# Fitting a minibinder to phosphoglycerate mutase

How can a small protein grip a surface that mixes oily side chains with charges and exposed backbone? This site on a Bacillaceae phosphoglycerate mutase poses that problem: a partner must cover valine, proline and aromatic rings while accommodating the polar groups around them.

Target sequence: MKVLLIRHGVTSWNKEKRAQGSADIPLDEEGKAQARMLAARLKGEKWDVLCASPLLRAVETAEIIQYSVGAPVFYTDERLKEVDGGQIEGTTEEERVARWGKEWRGIDLGIEKPDKIMERTQDFMAALLNKSKGKRVIVVTHGGWIGNWLKAEEVEGVEGNLDNTSLTELEWRDGNWLCHTFNCVRHLSD

Starting binder, 94 residues: MLTEEQKEQLKKAEKKLGKKVIPEVFEELPENYEELISEGYKEFKKEIKEDGKKYKILITLNDGNVYVQVQSEGDIFVFTLDAETLELIDVEEF

Predicted starting complex, target first:
């Protein structure tokens, strides 16, 4: 199985550096343009499945890609949602420090726990592997989702943050996830 | 046309989705086929309610085939039809 993990296009809250989590913020015009550039890069490639987080920013990115790719299977899955931000959703780092202090990360603000994130991300990918073995799959999700899953699976060769519309290419081979490309944004270059 | 494995997948789909959902989907497809083609590739999305369950239906045209995806909760089945004859040529669970 070959999988592309894609982070959704940019939103206004990305530009303002606001925590989004489960908040349903749409792509802005730049985010839509990024998604169109990625869709153009994927044009003419055969993909069997396109699945996305049900959050609007991911769905919009996925629909732009689907228009170019036309995968026979296209669906959303709740397990693909971003890390739930709890009380920090909609806030900047400066606002969090002003409100809860410099040590706000030590306070239980309802942020989704690492064990829960690991469980649902691994549950999704295991289900995908079982149902789509041998298929070519595009997954449109979030930076937190991708980062946490890559860490939970101990995938080698993956360091750093994920850019909006970045493409991470993985292959399931002989019981292991192999990363062929990490955080690629080549489609955004002039 | 269908292999024995595909016939078993069809029976599994009928059991999980309900027999009425499958015939109802196919009956609607002929009515919408020309509209889908005249617009080029498009998704035709429809939600239906049958026996208190919601079904999401997605129709995609690609590579000379019509793909009819039927989703209910965690169950997803894709029915592949020949675009010219509308004959069922494959059934797959996802």
């Amino acid at each position: 199985m070959k999988v592309l993990l894609i982070r959704h296009g940019v939103t206004s809250w990305n530009k303002e550096k606001r925590a989004q989590g489960s908040a349903d913020i749409p792509l802005d015009e730049e985010g839509k343009a990024q998604a169109r550039m990625l869709a153009a890069r994927l044009k003419g490639e055969k993909w069997d499945v396109l699945c996305a987080s049900p959050l609007l920013r991911a769905v919009e990115t996925a629909e732009i890609i689907q228009y170019s790719v036309g995968a026979p299977v296209f669906y959303t899955d709740e397990r693909l949602k971003e890390v739930d931000g709890g009380q920090i959703e909609g806030t900047t780092e400066e606002e969090r420090v002003a409100r809860w202090g410099k040590e706000w990360r030590g306070i239980d603000l309802g942020i989704e726990k690492p064990d829960k994130i690991m469980e649902r991300t691994q549950d999704f990918m295991a289900a995908l592997l079982n149902k789509s073995k041998g298929k070519r799959v595009i997954v449109v999700t979030h930076g937190g989702w991708i980062g946490n899953w890559l860490k939970a699976e101990e995938v080698e060769g993956v360091e750093g943050n994920l850019d909006n519309t970045s493409l991470t290419e993985l292959e399931w081979r002989d019981g292991n996830w192999l990363c062929h490309t990490f955080n690629c944004v080549r489609h955004l270059s002039d | 046309m269908l292999t024995e494995e595909q016939k078993e997948q069809l029976k599994k789909a009928e059991k999980k989705l309900g027999k009425k959902v499958i015939p109802e989907v196919f009956e609607e497809l002929p009515e919408n086929y020309e509209e889908l083609i005249s617009e080029g590739y498009k998704e035709f999305k429809k939600e239906i309610k049958e026996d208190g369950k919601k079904y999401k239906i997605l129709i995609t045209l690609n590579d000379g085939n019509v793909y009819v995806q039927v989703q209910s909760e965690g169950d997803i089945f894709v029915f592949t039809l020949d675009a010219e004859t509308l004959e069922l040529i494959d059934v797959e669970e996802f």

All structures and binding outcomes here come from computation, not from laboratory measurement.

The binder presents a β-sheet to the target's Pro72–Tyr75 stretch, with salt bridges to target Lys46, Glu63 and Lys135. Every substitution is in the binder. Each variant is built on and compared with the template, the best design so far.

## 1. Tyr41→Gln

For binding to the target, is Tyr41→Gln an upgrade or a downgrade?

Prediction: Neither; a sideways move.

Neither side chain holds a steady target contact from this loop. Elsewhere, binder Glu43 gains a hydrogen bond to target Gln66 and binder Asp63 settles against target Lys46, to no net benefit. The starting design remains the template.

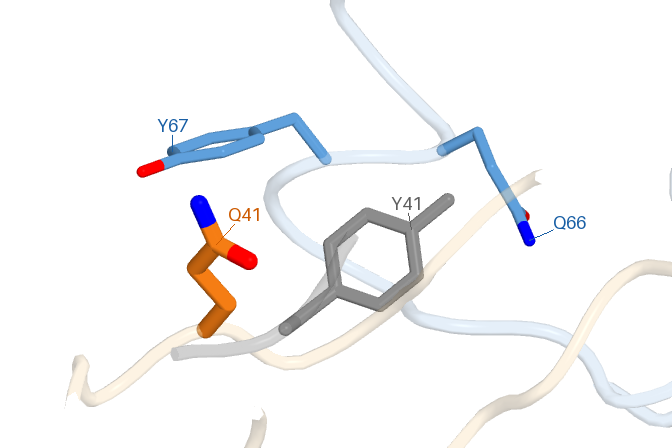
Tyr41→Gln near target Gln66 and Tyr67, with the old side chain gray, the new one orange and target residues blue. Each close-up shows one of several predicted models, with close polar atoms joined by dashes; the description keeps to bonds found in a majority of the models.

## 2. Glu43→Gln + Phe44→Gln + Phe94→Trp

Can I order Glu43→Gln + Phe44→Gln + Phe94→Trp without worrying about losing binding?

Prediction: Yes, binding should improve.

On the binder's first strand, Glu43 only grazes target Gln66 and Phe74, whereas Gln43 packs and hydrogen-bonds with Gln66. Position 44 makes no lasting contact either way. At the binder's tip, Trp94 keeps phenylalanine's packing on target Val49, Val73 and Lys135, and trades a backbone hydrogen bond to target Lys131 for packing against it. Binder Val78 lets go of target Val73.

The amide pairing and the broader ring may both help, but their effects cannot be separated. This variant becomes the template.

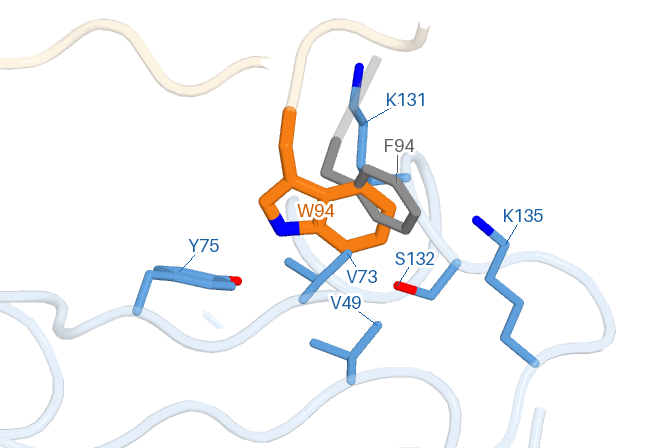
Phe94→Trp among target Val49, Val73, Tyr75, Lys131, Ser132 and Lys135.

## 3. Lys42→Glu + Thr60→Lys + Glu92→Gln

Is complex formation favoured or disfavoured by Lys42→Glu + Thr60→Lys + Glu92→Gln?

Prediction: Strongly disfavoured.

The variant has no reliable modelled placement. In the template, the binder's loop residue Lys42 skims target Tyr67 and Ser68, Thr60 on strand two rests on target Gly70, and Glu92 on strand five pairs with target Lys135. A long, charged lysine may not fit so near the target backbone, though any of the three substitutions could contribute. The template stays.

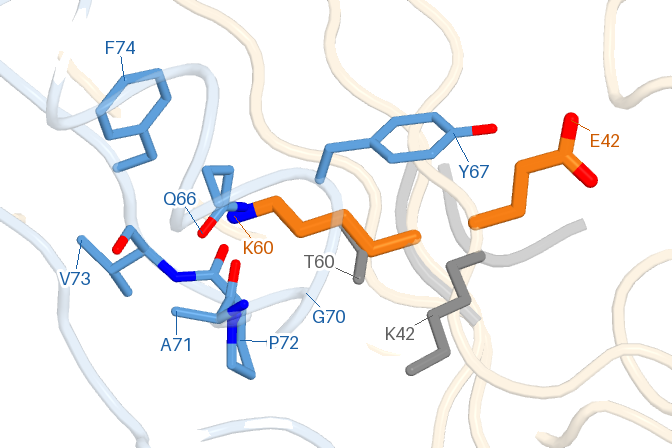
Thr60→Lys and Lys42→Glu laid onto the template's pose, near target Gln66, Tyr67 and Gly70–Phe74.

## 4. Gln43→His + Asp63→Ser + Glu92→Ala

Should Gln43→His + Asp63→Ser + Glu92→Ala bind worse than the template?

Prediction: Yes, worse.

Binder His43 still leans on target Gln66, but without the hydrogen bond. Shortening and neutralising the binder's loop residue Asp63 and its Glu92 removes the salt bridges to target Lys46 and Lys135. With three polar links gone together, none can be singled out. The template is unchanged.

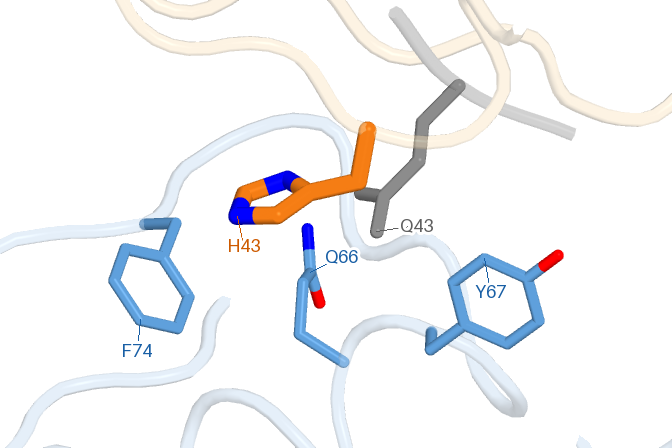
Gln43→His beside target Gln66, Tyr67 and Phe74.

## 5. Glu92→Lys

True or false: Glu92→Lys binds less tightly than the template.

Prediction: False; binding is roughly equal.

A salt bridge to target Lys135 gives way to two neighbouring positive charges. Binder Gln43 also loses its hydrogen bond to target Gln66, while binder Asn62 gains one to the backbone of target Val69. The bridge appears dispensable, perhaps because flexible lysines can turn toward water. Glu92 is retained.

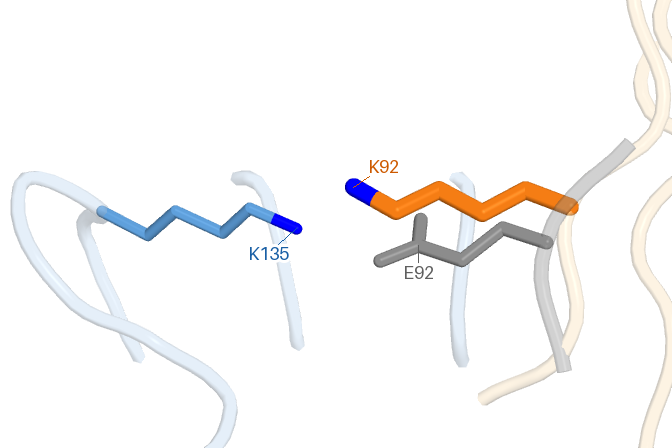
Glu92→Lys next to target Lys135.

## 6. Asp63→Asn + Tyr67→Phe + Trp94→Ile

Is Asp63→Asn + Tyr67→Phe + Trp94→Ile an upgrade or a downgrade?

Prediction: A large downgrade.

No convincing complex emerges. The binder gives up the charge that pairs with target Lys46, the hydroxyl of the third-strand ring lying on target Pro72, and the large ring covering target Val49 and Val73. Isoleucine may be too small for that patch, but it is not tested alone. The template stands.

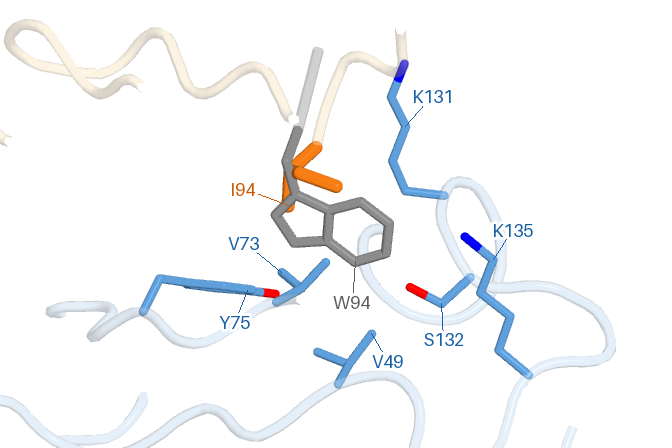
Trp94→Ile with target Val49, Val73, Tyr75, Lys131, Ser132 and Lys135.

## 7. Asn62→Gln

Can I order Asn62→Gln and expect to keep binding?

Prediction: Yes, binding should get stronger.

On strand two, binder Asn62 hydrogen-bonds to the backbone of target Gly70. Gln62, one methylene longer, bonds to the backbone of target Trp47 instead and packs against target Lys46 and Pro72. The extra reach probably lets one side chain supply both a polar anchor and nonpolar contact. Binder Tyr41 also comes to rest on target Tyr67. This variant is the new template.

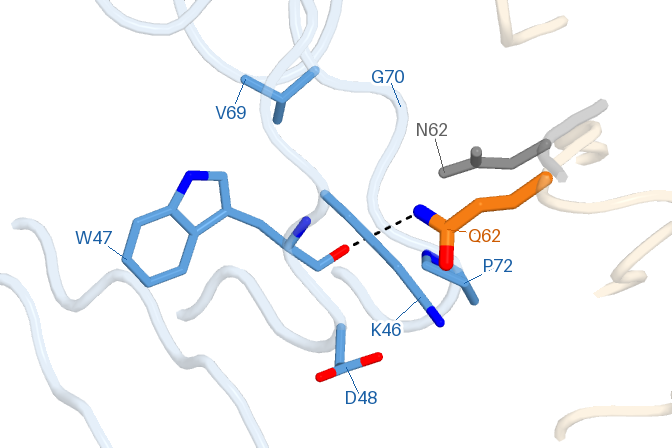
Asn62→Gln amid target Lys46, Trp47, Asp48, Val69, Gly70 and Pro72.

## 8. Gln69→Lys

Does Gln69→Lys favour or disfavour complex formation?

Prediction: It strongly disfavours it.

Binder Gln69, on strand three, hydrogen-bonds to the backbone of target Phe74; with lysine, the binder finds no dependable position. An amide can both donate and accept hydrogen bonds. Lysine only donates, and its charge is probably costly to bury against this strand. Gln69 stays.

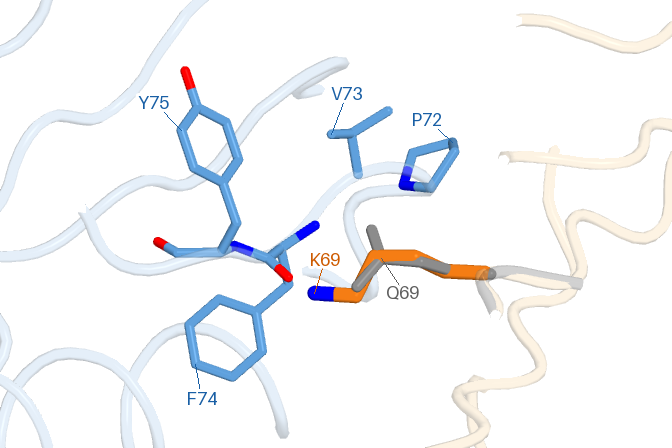
Gln69→Lys laid onto the template's pose beside target Pro72–Tyr75.

## 9. Leu58→Val + Asp63→Tyr + Glu92→Gln

In deciding what to keep, should we expect weaker binding from Leu58→Val + Asp63→Tyr + Glu92→Gln?

Prediction: Yes, much weaker.

On strand two, binder Val58 loses leucine's contact with target Phe74, and Gln92 lets go of target Lys135. Binder Tyr63 forfeits the salt bridge but packs on target Lys46 and Pro72 and bonds to the backbone of target Trp47.

Those are also the partners of binder Gln62, which now leaves Lys46 and bonds to the backbone of target Val69, so the two may compete. Binder Gln43 loses its hold on target Gln66 as well. The cause could be shared, and the variant is dropped.

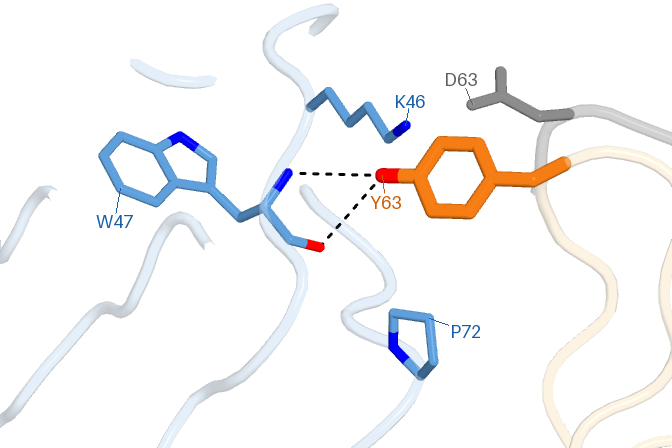
Asp63→Tyr against target Lys46, Trp47 and Pro72.

## 10. Tyr41→Leu + Lys45→Arg + Glu93→Arg

True or false: Tyr41→Leu + Lys45→Arg + Glu93→Arg loosens binding.

Prediction: False; it is about the same.

Binder Leu41 only brushes target Tyr67, where tyrosine packs. On strand one, Arg45 preserves the salt bridge to target Glu63 and adds contact with target Phe74. On strand five, position 93 keeps its hydrogen bond to target Lys131, a backbone link that needs no particular side chain. None of the three is adopted here.

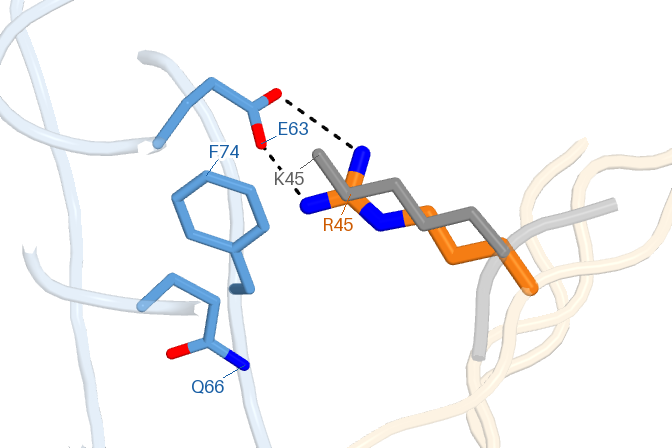
Lys45→Arg with target Glu63, Gln66 and Phe74.

## 11. Tyr41→Leu

On its own, is Tyr41→Leu an upgrade or a downgrade?

Prediction: An upgrade.

The contacts do not explain it: packing on target Tyr67 dwindles to a light touch, and binder Leu58 eases off target Phe74. Comparison with variant 10 suggests that the two arginines together offset the gain there. Leu41 joins the template.

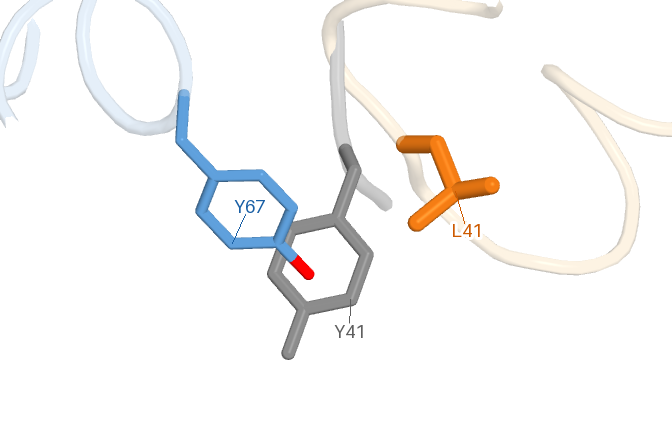
Tyr41→Leu beside target Tyr67.

## 12. Thr60→Val

Can I order Thr60→Val without risking binding?

Prediction: No, binding likely drops.

Binder Thr60 sits against target Gly70 and Pro72. Valine, similar in shape, keeps both contacts and adds target Ala71, so lost packing is not the explanation. Threonine's hydroxyl may better suit this partly polar stretch of backbone. Thr60 remains.

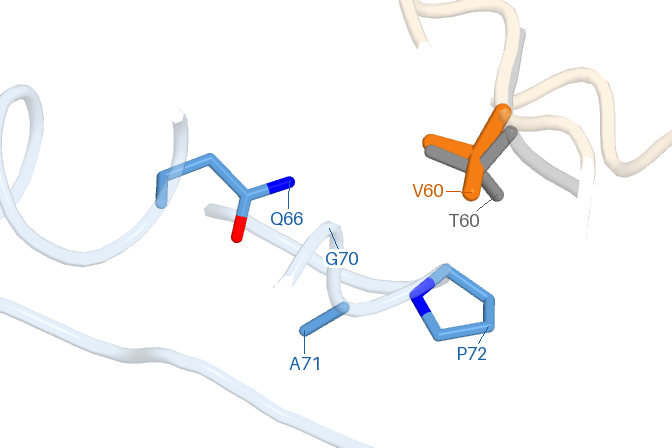
Thr60→Val near target Gln66, Gly70, Ala71 and Pro72.

## 13. Gln62→Glu

Is complex formation favoured or disfavoured by Gln62→Glu?

Prediction: Heavily disfavoured.

Binder Gln62 packs on target Lys46 and Pro72 and bonds to the backbone of target Trp47; Glu62 sustains none of this. Unlike asparagine or glutamine, a carboxylate cannot donate a hydrogen bond to a backbone carbonyl, and target Asp48 may repel it. The template keeps Gln62.

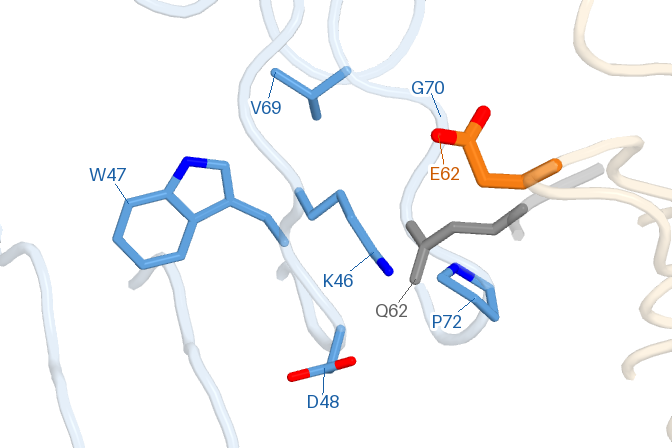
Gln62→Glu among target Lys46, Trp47, Asp48, Val69, Gly70 and Pro72.

## 14. Leu58→Ala

Should Leu58→Ala bind the target worse than the template?

Prediction: Yes, worse.

Binder Leu58 lightly touches target Gln66, Ala71, Pro72 and Phe74. Alanine reaches none of them steadily, and binder Lys45 loses its salt bridge to target Glu63. Leucine probably fills space and supports its neighbours even without tight contacts, and it stays.

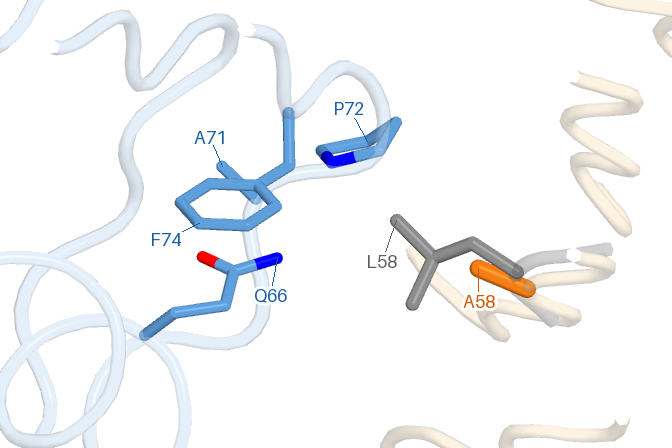
Leu58→Ala facing target Gln66, Ala71, Pro72 and Phe74.

## 15. Thr60→Trp

True or false: Thr60→Trp binds less tightly than the template.

Prediction: True, far less tightly.

No credible bound arrangement is found. Where compact threonine meets target Gly70 and Pro72, there is probably no room for an indole ring, which also fits the result with lysine in variant 3. The template is kept.

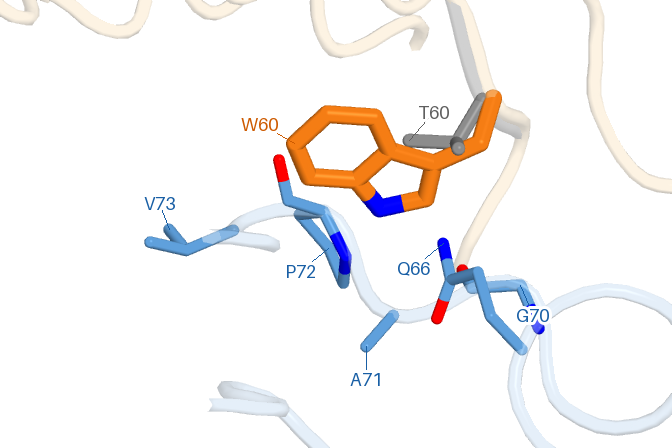
Thr60→Trp laid onto the template's pose, near target Gln66 and Gly70–Val73.

## 16. Leu41→Ile + Gln69→Arg + Glu93→Met

Is Leu41→Ile + Gln69→Arg + Glu93→Met an upgrade or a downgrade?

Prediction: A steep downgrade.

The modelled complex is too uncertain to show new contacts. In the template, binder Leu41 merely grazes target Tyr67, and Glu93 reaches target Lys131 through a backbone hydrogen bond. Arg69 is the likeliest cause, though not isolated: like lysine, it replaces the amide bonded to target Phe74's backbone with a long cation. Nothing carries forward.

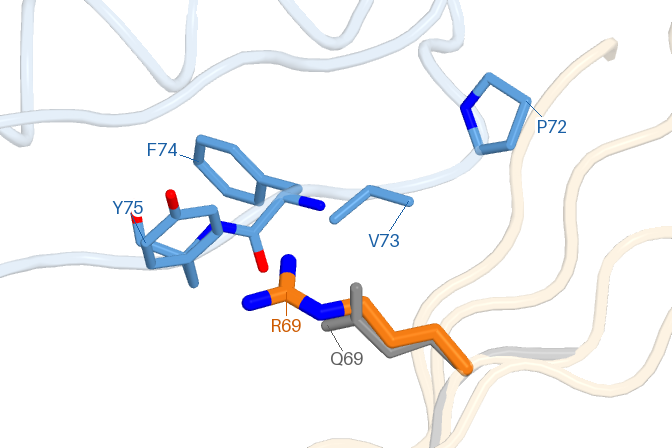
Gln69→Arg laid onto the template's pose beside target Pro72–Tyr75.

## 17. Leu58→Met

Can I order Leu58→Met without worrying about losing binding?

Prediction: Yes, binding should hold steady.

Flexible methionine turns leucine's light touches into packing on target Gln66 and Phe74, without a net gain. Either residue seems to fill the space that alanine leaves empty. Leu58 is retained.

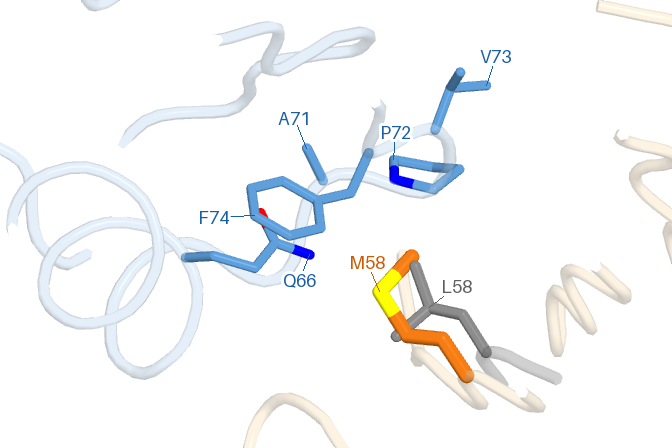
Leu58→Met with target Gln66 and Ala71–Phe74.

## The resulting design

The best design is variant 11, carrying Tyr41→Leu + Glu43→Gln + Phe44→Gln + Asn62→Gln + Phe94→Trp. It is predicted to bind far better than the starting design, through a confidently modelled interface.

Final binder: MLTEEQKEQLKKAEKKLGKKVIPEVFEELPENYEELISEGLKQQKKEIKEDGKKYKILITLQDGNVYVQVQSEGDIFVFTLDAETLELIDVEEW

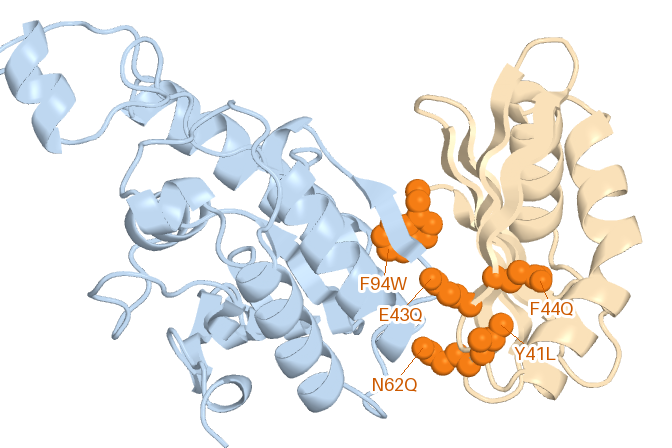
The final complex, with the target pale blue, the binder pale orange and side chains that differ from the start as orange spheres.

## What this target wants

The predictions favour neutral amides against the target's backbone: binder Gln62 at target Trp47, and binder Gln69 at target Phe74. They also favour small, polar Thr60 against target Gly70 and Pro72, leucine or methionine at binder position 58, and, for unclear reasons, leucine at 41.

Binder Trp94 over target Val49 and Val73, and binder Gln43 against target Gln66, are supported only as part of a joint change. Binder Tyr67 and Ile76 add packing on target Pro72 and Tyr75. Binder Lys45 and Asp63 keep their salt bridges to target Glu63 and Lys46, though neither is tested alone, while the bridge from binder Glu92 appears optional.

In the binder, the predictions argue against an acid at 62, a cation at 69, bulk or valine at 60, and a small side chain at 58.